Greasy Patches and Charged Edges: An Antibody Fv Against a Bacterial DNA-Binding Protein

How does a binder grip a surface where greasy and charged side chains sit close together? That is the problem posed by this site on a DNA-binding protein from a Methylocystaceae bacterium. Its helices present leucines and an isoleucine, but glutamates, a lysine and arginines lie among them, and serines add polar spots. Each binder side chain must therefore suit its own small neighborhood.

Target sequence (possibly one domain of the protein): MYESKNKYASQKEKLFTLSERLEHGMLKPQEVWSLAGKAKTTFYEDVKAGKVVLRKIGLRSSGVYGPDAKRYIESCLSFVGD

Starting antibody Fv, heavy-chain then light-chain: VH: QVQLVQSGAEVKKPGSSVKVSCKASGYTFTKRFIHWVRQAPGQGLEWMGWIHPGEGFIQYNEKFKGRVTITADKSTSTAYMELSSLRSEDTAVYYCARRGKRGFYWGQGTTVTVSS VL: DIQMTQSPSSLSASVGDRVTITCKASQNISSRLAWYQQKPGKAPKSLISSASSLASGVPSRFSGSGSGTDFTLTISSLQPEDFATYFCQQQTLLTSTFGQGTKVEIK

Modelled complex:
């Protein structure tokens, strides 16, 4: 419904702000590990350990639910190395 | 080893714009947030926004939305903050800062004076 | 929007005194709180991150405590070089705001 017929939705090209995505949307796994300052391999170790959960968004794609991504990134920012 | 070196002081007239640069070294520029913070004379610190140069995400303090533009140039490892429609109350020291393990690594500050 | 309220706004103290500065967040920020020291004409210097973690090179007389909304910076025995202004900062992902500062002056 974000792409409703009103002119506002058309003008915005359905682009969501990071705030909107973190509050109600989804982030790509790469966006999450990058914002968290983690290597890809470390991120997937965290997934395996249950520290962050992947959700299916399509047949062959996954993402992280925004609120979960926010909590995970913020927890990592407190101890981001160098 | 981490260094943030900012452009020099500026004197501006009301209604004009200023663009402050912040050149980063000693770390991988695309992997860390760059924040912009200002401090008016005798006042506290005011957060303006951040950019993640690698992902291109930008967040602004709503107080400055519409007047502030934060950008980054990955090829030169330089972040920029541009403030438009300057007023006398925009007179301040402007800092860039990178978040590190134990707090921010601060640039040296750039004094912007807005006067007629 | 998360407001940070510091108290006191200023205090006078003598070398050797124990100094306590408080910072209150308008919402729960867990432990996402940093403390900074700033001397006139200088950029702020990081003291504490994550509410209680001392930054590299910061003397052990500095300590931080608290979580949620109420946080404290303590200087156990004030030294001549500690006369400065101190700021707290919340660091959630989307925003970051500072307390108004606490000026510590020589008595």
């Amino acid at each position: 419904m974000y792409e409703s017929k009103n002119k506002y939705a058309s003008q915005k090209e359905k682009l969501f702000t990071l705030s909107e995505r973190l509050e109600h949307g989804m982030l790509k796994p790469q966006e999450v590990w990058s914002l968290a300052g983690k290597a890809k391999t470390t991120f997937y170790e965290d997934v395996k350990a249950g520290k962050v959960v992947l959700r299916k968004i399509g047949l062959r794609s996954s993402g992280v639910y925004g609120p979960d991504a926010k909590r995970y990134i913020e927890s990592c920012l407190s101890f981001v190395g160098d | 080893q981490v260094q943030l070196v900012q452009s020099g002081a500026e004197v501006k007239k009301p209604g004009s714009s200023v663009k402050v640069s912040c050149k980063a070294s000693g770390y991988t520029f695309t992997k860390r947030f760059i924040h912009w913070v200002r401090q008016a004379p005798g006042q506290g610190l005011e957060w303006m926004g951040w950019i993640h140069p690698g992902e291109g995400f930008i967040q602004y303090n709503e107080k400055f939305k519409g007047r502030v533009t934060i950008t980054a140039d990955k090829s030169t490892s330089t972040a920029y903050m541009e403030l438009s429609s300057l007023r006398s109350e925009d007179t301040a020291v402007y800092y860039c800062a990178r978040r590190g393990k134990r707090g921010f690594y601060w640039g040296q500050g750039t004094t912007v004076t807005v006067s007629s | 929007d998360i407001q940070m309220t510091q108290s006191p706004s200023s205090l006078s103290a003598s070398v050797g005194d124990r100094v306590t500065i408080t910072c209150k967040a308008s919402q729960n920020i867990s432990s996402r709180l940093a403390w900074y020291q700033q001397k006139p004409g200088k950029a702020p210097k990081s003291l504490i991150s994550s509410a209680s973690s001392l930054a590299s090179g910061v003397p052990s007389r500095f300590s931080g405590s608290g979580s949620g909304t109420d946080f404290t910076l303590t200087i156990s025995s004030l030294q001549p070089e500690d006369f400065a202004t101190y700021f707290c900062q919340q660091q959630t992902l989307l925003t970051s705001t500072f307390g108004q500062g606490t000026k510590v002056e020589i008595k």

Residues are numbered sequentially along each chain. Structures and changes in binding alike are a computer model's predictions, not observations, and whether any of these designs really binds is unknown. Each variant is compared with the baseline, the best design so far, and replaces it only if predicted to bind better.

Problem: Light-chain Thr92, in CDR-L3, makes only marginal contact with the target's Glu74. Classify the effect of light-chain Thr92Arg on binding to the target as increased, decreased, or unchanged.

Solution: Decreased, the model predicts, so the baseline stays. Arg92 still only grazes Glu74, despite their opposite charges. The pose shifts, and two greasy contacts disappear: heavy-chain Phe33 with the target's Leu77, and light-chain Leu93 with its Leu22. The larger, charged side chain probably disturbs its neighbors more than it helps.

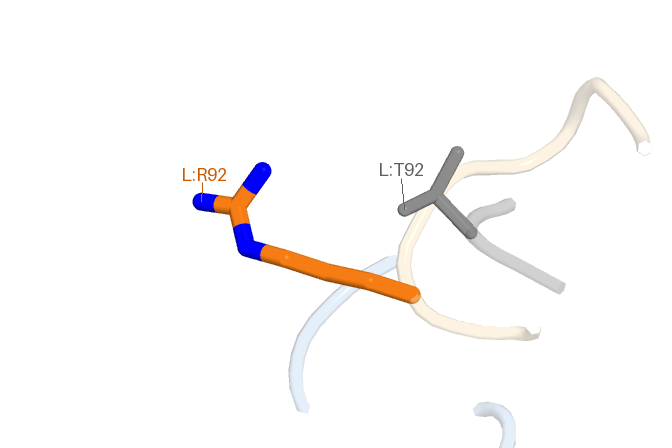
Light-chain Thr92Arg, with the old side chain in gray and the new one in orange; no target residue, which would be blue, is close enough to be drawn. Dashes in these pictures mark polar contacts in a single prediction; the text goes by what most predictions agree on, which may be fewer bonds.

Problem: Light-chain Arg32, in CDR-L1, packs against the target's Glu74 and forms a salt bridge with it. Indicate whether light-chain Arg32Tyr raises, lowers, or preserves binding to the target.

Solution: Raises it, by prediction, and the variant becomes the baseline. Tyr32 gives up the salt bridge but packs on both Glu74 and Ser75 of the target, and its side chain hydrogen-bonds to the backbone of Ser75. A plausible reading is that an aromatic ring with one polar group suits this mixed spot better than a full charge.

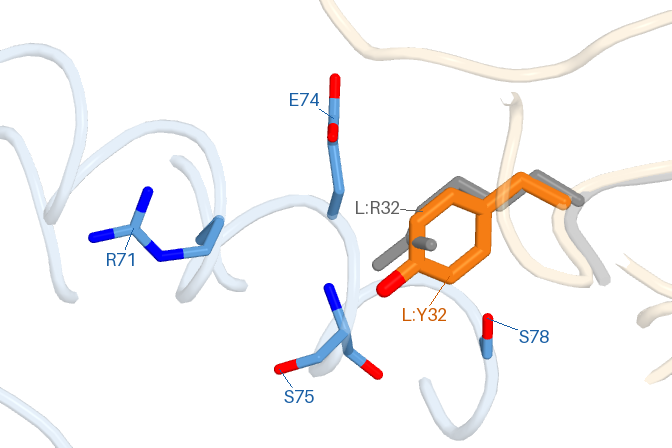
Light-chain Arg32Tyr beside the target's Arg71, Glu74, Ser75 and Ser78.

Problem: Two mutations arrive together. Heavy-chain Tyr105, in CDR-H3, packs on and hydrogen-bonds to the target's Asp82; light-chain Leu93, in CDR-L3, packs on Leu22, Ile73 and Glu74, with a backbone hydrogen bond to Glu74. Is the pair heavy-chain Tyr105Leu and light-chain Leu93Met likely to strengthen binding?

Solution: No, it probably weakens it, and the predicted loss is large. The baseline is kept. Met93 retains all of Leu93's contacts, whereas Leu105 has no steady contact with the target. The pose also shifts, and heavy-chain Gln59 gains a hydrogen bond to the target's Ser19. Losing the polar contact with Asp82 may matter, but the two mutations are not separated here.

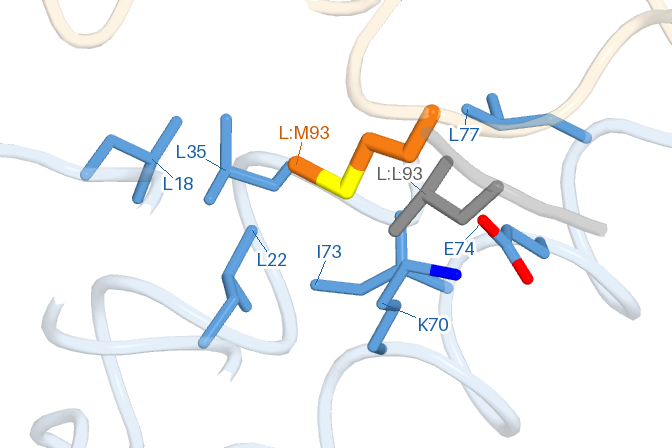
Light-chain Leu93Met beside the target's Leu18, Leu22, Leu35, Lys70, Ile73, Glu74 and Leu77.

Problem: Heavy-chain His52, in CDR-H2, packs on the target's Leu35, while light-chain Ser53, in CDR-L2, has no steady contact. Classify the effect of heavy-chain His52Phe with light-chain Ser53Asn on binding to the target as increased, decreased, or unchanged.

Solution: Increased, according to the model; this variant is the new baseline. Phe52 packs on the target's Ser34 as well as Leu35, and Asn53 just grazes Val80. Light-chain Leu94 also reaches Glu23, and heavy-chain Glu55 no longer sits close to the like-charged Glu31. A greasy ring against Leu35 is a reasonable explanation, though the pair was tested only together.

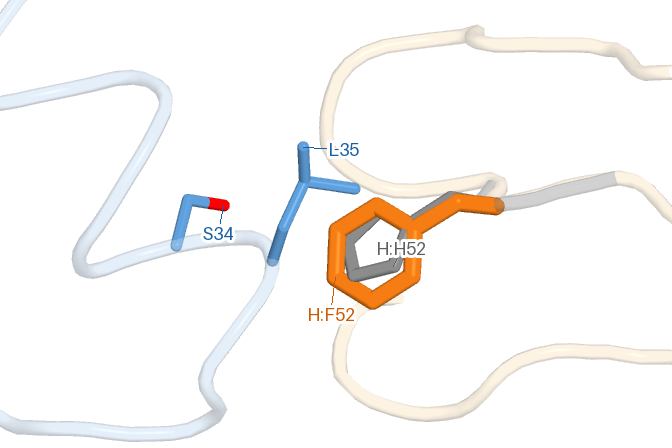
Heavy-chain His52Phe beside the target's Ser34 and Leu35.

Problem: Heavy-chain Trp50, in CDR-H2, packs on the target's Leu18. Indicate whether heavy-chain Trp50Val raises, lowers, or preserves binding to the target.

Solution: Lowers it, by a large predicted margin, and the baseline is unchanged. The model finds no pose for this variant that can be trusted, so its contacts cannot be read. Valine is much smaller than tryptophan and probably cannot fill the same space beside Leu18.

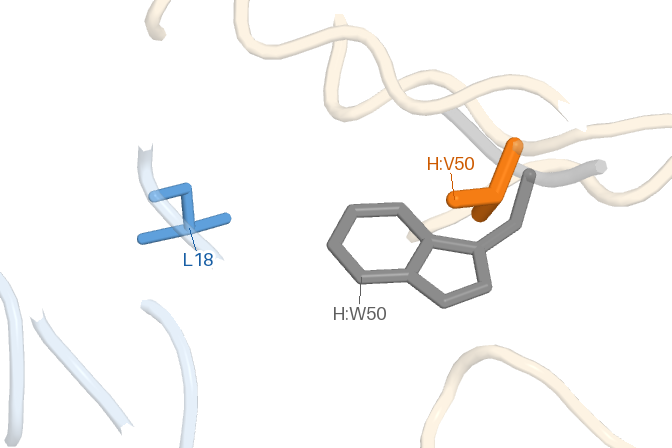
Heavy-chain Trp50Val beside the target's Leu18.

Problem: Heavy-chain Lys101, in CDR-H3, packs on the target's Phe79. Is heavy-chain Lys101Arg likely to strengthen binding?

Solution: No, probably neutral, so the baseline stands. In the model, Arg101 packs on the target's Asp82 and forms a salt bridge with it, in place of the contact with Phe79. Both side chains are positively charged, and one contact seems to be traded for another.

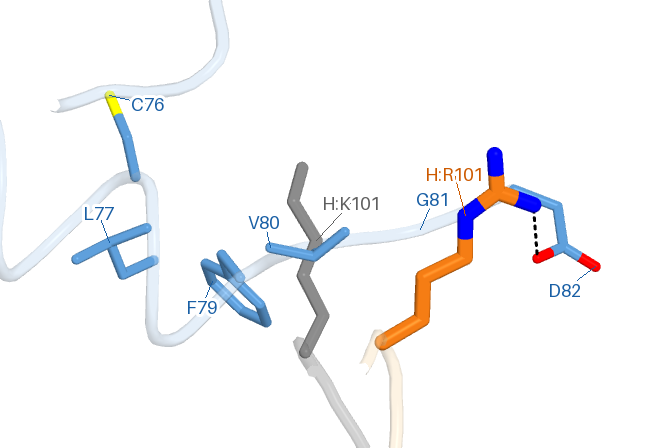
Heavy-chain Lys101Arg beside the target's Cys76, Leu77, Phe79, Val80, Gly81 and Asp82.

Problem: Heavy-chain Phe52, now in the baseline, packs on the target's Ser34 and Leu35. Classify the effect of heavy-chain Phe52Tyr on binding to the target as increased, decreased, or unchanged.

Solution: Decreased, the model expects, and Phe52 remains. Tyr52 keeps both packing contacts and even adds hydrogen bonds to Ser34, one to its side chain and one to its backbone. The contact list does not explain the loss; possibly the added polar group fits poorly in a largely greasy spot.

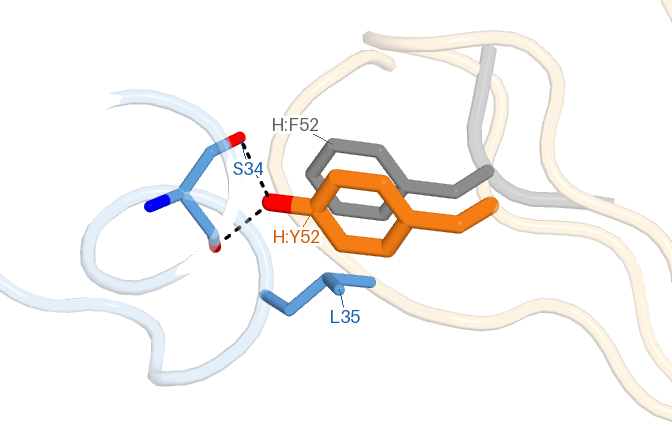
Heavy-chain Phe52Tyr beside the target's Ser34 and Leu35.

Problem: Heavy-chain Phe33, in CDR-H1, packs on the target's Leu35 and Leu77. Indicate whether heavy-chain Phe33Tyr raises, lowers, or preserves binding to the target.

Solution: Preserves it, by prediction, which is not enough to replace the baseline. Tyr33 holds both leucines and adds a side-chain hydrogen bond to the backbone of Leu35, while heavy-chain Glu55 loses its packing on Ser34. The aromatic ring, common to both residues, probably does most of the work.

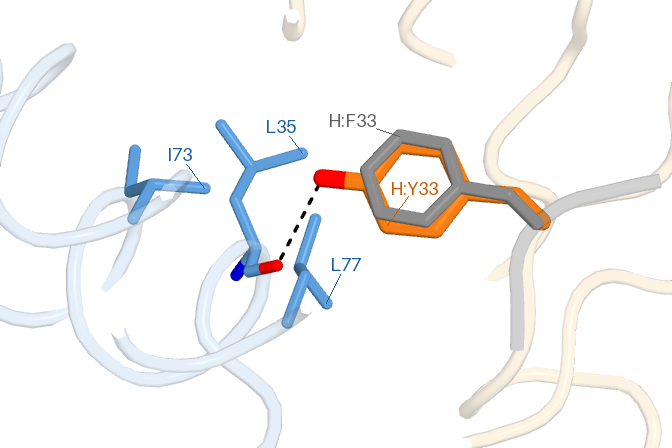
Heavy-chain Phe33Tyr beside the target's Leu35, Ile73 and Leu77.

Problem: Light-chain Thr92 returns in a changed setting, where it lightly touches the target's Lys70 and Glu74. Is light-chain Thr92Arg likely to strengthen binding now?

Solution: No, it probably weakens it, this time by a large predicted amount, and Thr92 stays in the baseline. No reliable pose emerges, so the contacts offer no explanation. A bulky charged side chain again looks hard to accommodate here.

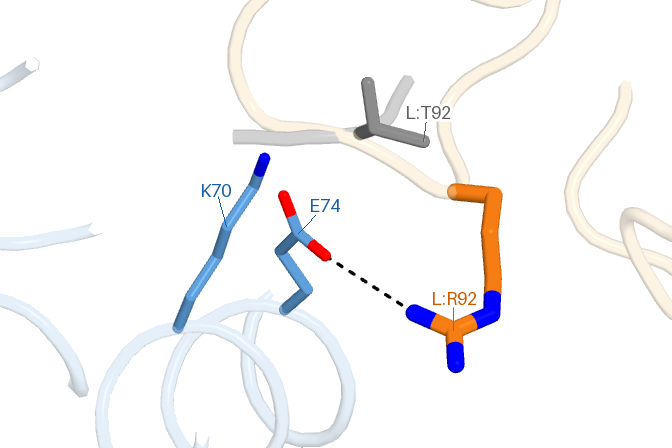
Light-chain Thr92Arg beside the target's Lys70 and Glu74.

Problem: Light-chain Tyr32 packs on the target's Glu74, Ser75 and Ser78 and hydrogen-bonds to the backbone of Ser75; light-chain Asn53 only grazes Val80. Classify the effect of light-chain Tyr32Phe with light-chain Asn53Ser on binding to the target as increased, decreased, or unchanged.

Solution: Decreased, in the model's estimate; the baseline holds. Phe32 still packs on Glu74 and Ser75 but loses Ser78 and the hydrogen bond, and Ser53 has no steady contact. Phenylalanine lacks the polar group that tyrosine offers this serine-rich spot, a likely cost, though the mutations were not tried apart.

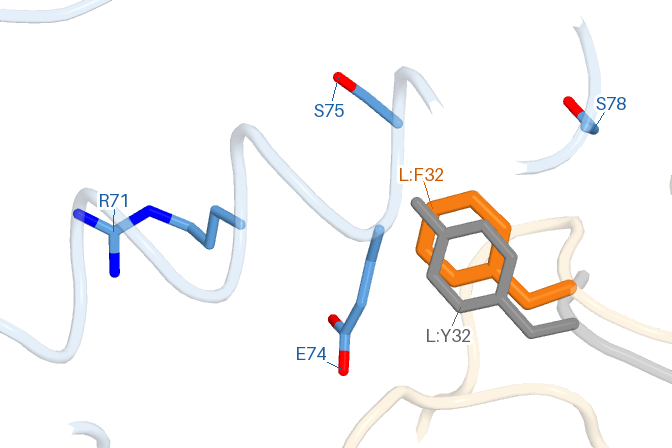
Light-chain Tyr32Phe beside the target's Arg71, Glu74, Ser75 and Ser78.

Problem: Light-chain Leu94, in CDR-L3, packs on the target's Ser19, Leu22, Glu23 and Lys70. Indicate whether light-chain Leu94His raises, lowers, or preserves binding to the target.

Solution: Lowers it, with a large predicted drop, and Leu94 is retained. His94 packs on and hydrogen-bonds to Ser19 but loses the other three residues, and heavy-chain Glu55 no longer packs on Ser34. One polar contact probably cannot repay the lost greasy contact with Leu22.

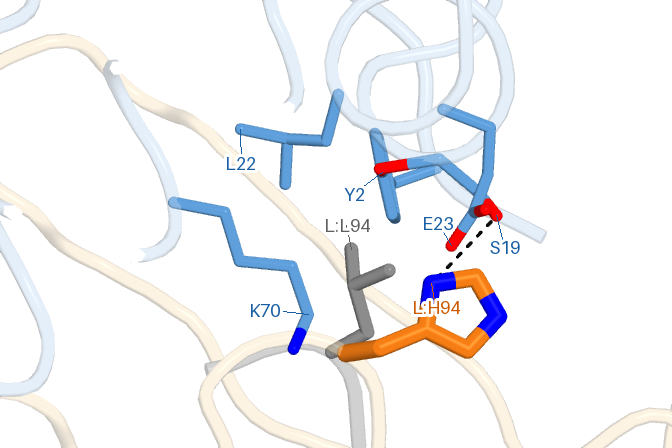
Light-chain Leu94His beside the target's Tyr2, Ser19, Leu22, Glu23 and Lys70.

Problem: Heavy-chain Gly54, in CDR-H2, has no steady target contact, and heavy-chain Lys101 packs on the target's Phe79. Is the pair heavy-chain Gly54Trp and heavy-chain Lys101Arg likely to strengthen binding?

Solution: No, it probably weakens it, and the baseline is kept. Trp54 merely brushes the target's Ser34, Arg101 packs on Val80, and heavy-chain Arg98 gains a salt bridge with Asp82. Since Lys101Arg alone is predicted to be neutral, suspicion falls on the bulky Trp54, either by itself or in combination.

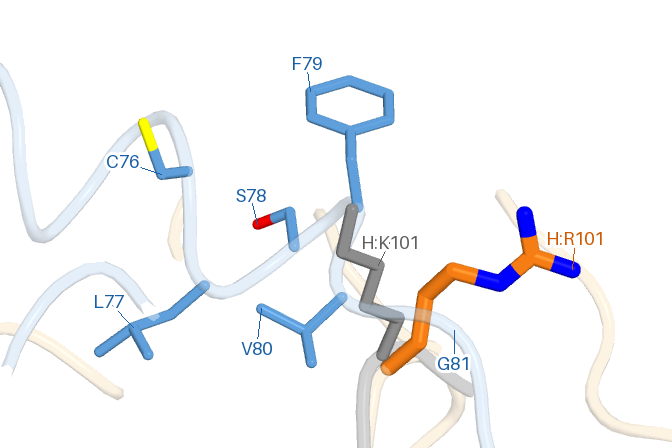
Heavy-chain Lys101Arg beside the target's Cys76, Leu77, Ser78, Phe79, Val80 and Gly81.

Problem: Heavy-chain Pro53, in CDR-H2, has no steady contact with the target. Classify the effect of heavy-chain Pro53Leu on binding to the target as increased, decreased, or unchanged.

Solution: Decreased, the model predicts, so Pro53 stays. Leu53 makes no steady contact either. The pose shifts, heavy-chain Lys31 gains a hydrogen bond to the target's Ser34, and heavy-chain Glu55 loses its packing there. These contacts do not clearly account for the result.

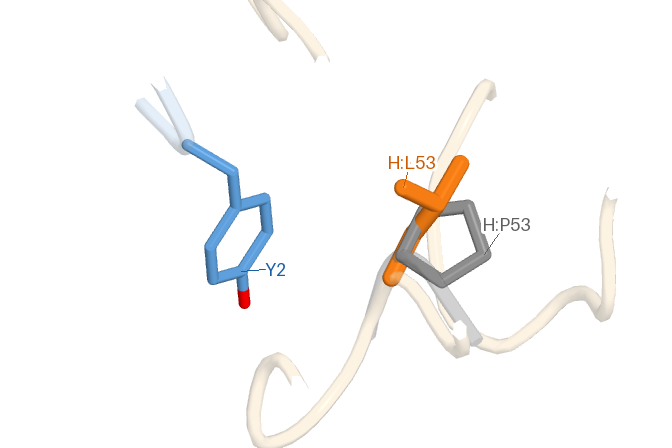
Heavy-chain Pro53Leu beside the target's Tyr2.

Problem: Heavy-chain Glu55, in CDR-H2, packs on and hydrogen-bonds to the target's Ser34. Indicate whether heavy-chain Glu55Leu raises, lowers, or preserves binding to the target.

Solution: Raises it, by prediction, and Leu55 enters the baseline. It packs on the target's Glu31, Ser34 and Leu35, although light-chain Leu94 loses its contact with Glu23. An uncharged, greasy side chain probably suits Leu35 better and avoids placing a negative charge near Glu31.

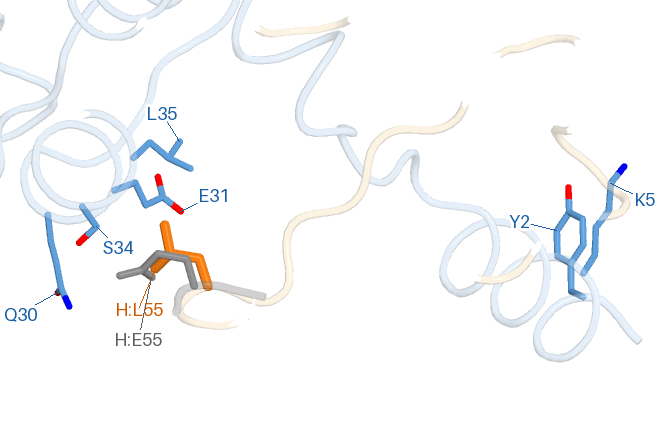
Heavy-chain Glu55Leu beside the target's Tyr2, Lys5, Gln30, Glu31, Ser34 and Leu35.

Problem: With Leu55 in place, light-chain Thr92 lightly touches the target's Glu74. Is light-chain Thr92Arg likely to strengthen binding in this setting?

Solution: No, it probably weakens it, and the predicted loss is large; the baseline stands. Arg92 still only skims Glu74, and light-chain Leu93 loses its packing on Leu22. As before, the large charged side chain seems to cost more than it brings.

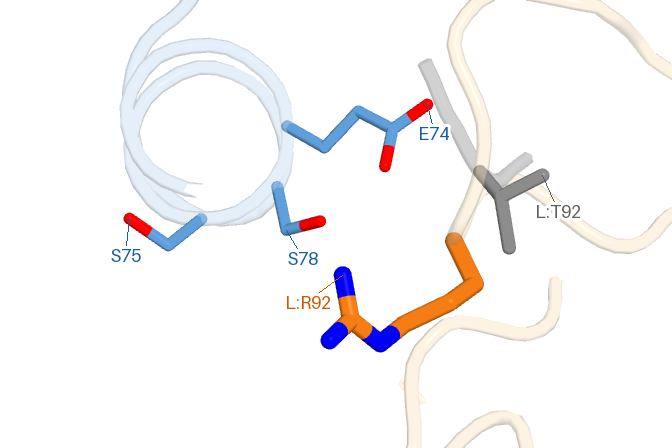
Light-chain Thr92Arg beside the target's Glu74, Ser75 and Ser78.

The best design overall is therefore the one carrying light-chain Arg32Tyr, heavy-chain His52Phe, light-chain Ser53Asn and heavy-chain Glu55Leu. It is predicted to bind far better than the starting design.

Final design, heavy-chain then light-chain: VH: QVQLVQSGAEVKKPGSSVKVSCKASGYTFTKRFIHWVRQAPGQGLEWMGWIFPGLGFIQYNEKFKGRVTITADKSTSTAYMELSSLRSEDTAVYYCARRGKRGFYWGQGTTVTVSS VL: DIQMTQSPSSLSASVGDRVTITCKASQNISSYLAWYQQKPGKAPKSLISSASNLASGVPSRFSGSGSGTDFTLTISSLQPEDFATYFCQQQTLLTSTFGQGTKVEIK

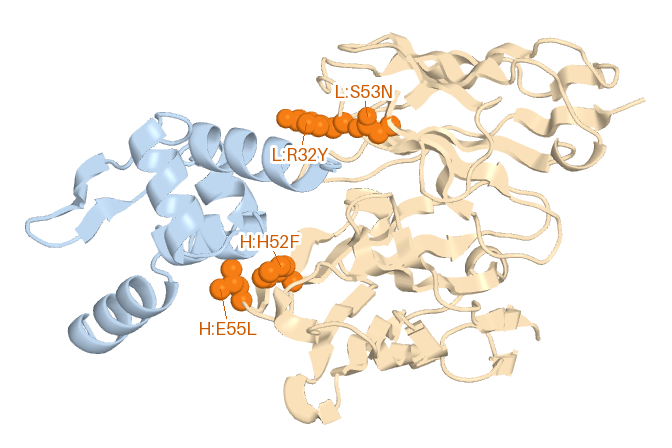
The whole final complex, with the target in pale blue, the binder in pale orange, and the side chains that differ from the start as orange spheres.

What does this target want from a binder? The predictions favor greasy side chains from the heavy-chain around the target's Leu18, Leu35 and Leu77. Position 50 favors a large tryptophan over valine. Position 52 favors phenylalanine over tyrosine, and probably over histidine, although that change came with another. Position 55 favors leucine over glutamate, while position 33 accepts phenylalanine or tyrosine. Heavy-chain Phe57 also packs on Leu18 and Leu35, but no mutation tests it.

On the light-chain, the predictions favor leucine at position 94, against Leu22, and tyrosine rather than arginine at position 32, beside Glu74 and Ser75. Phenylalanine at 32 looks poorer, but it was tried only alongside a second mutation. Leu93 bridges Leu22, Ile73 and Glu74 and seems worth keeping, though it was never tested alone.

The predictions advise against arginine at light-chain position 92, which fares badly in all three settings, and against leucine at heavy-chain position 53. Tryptophan at heavy-chain position 54 is doubtful, as is losing heavy-chain Tyr105, but neither was isolated. Heavy-chain position 101 tolerates lysine or arginine. The broader lesson is that an attractive new contact, even a hydrogen bond or a nearby opposite charge, does not guarantee better predicted binding.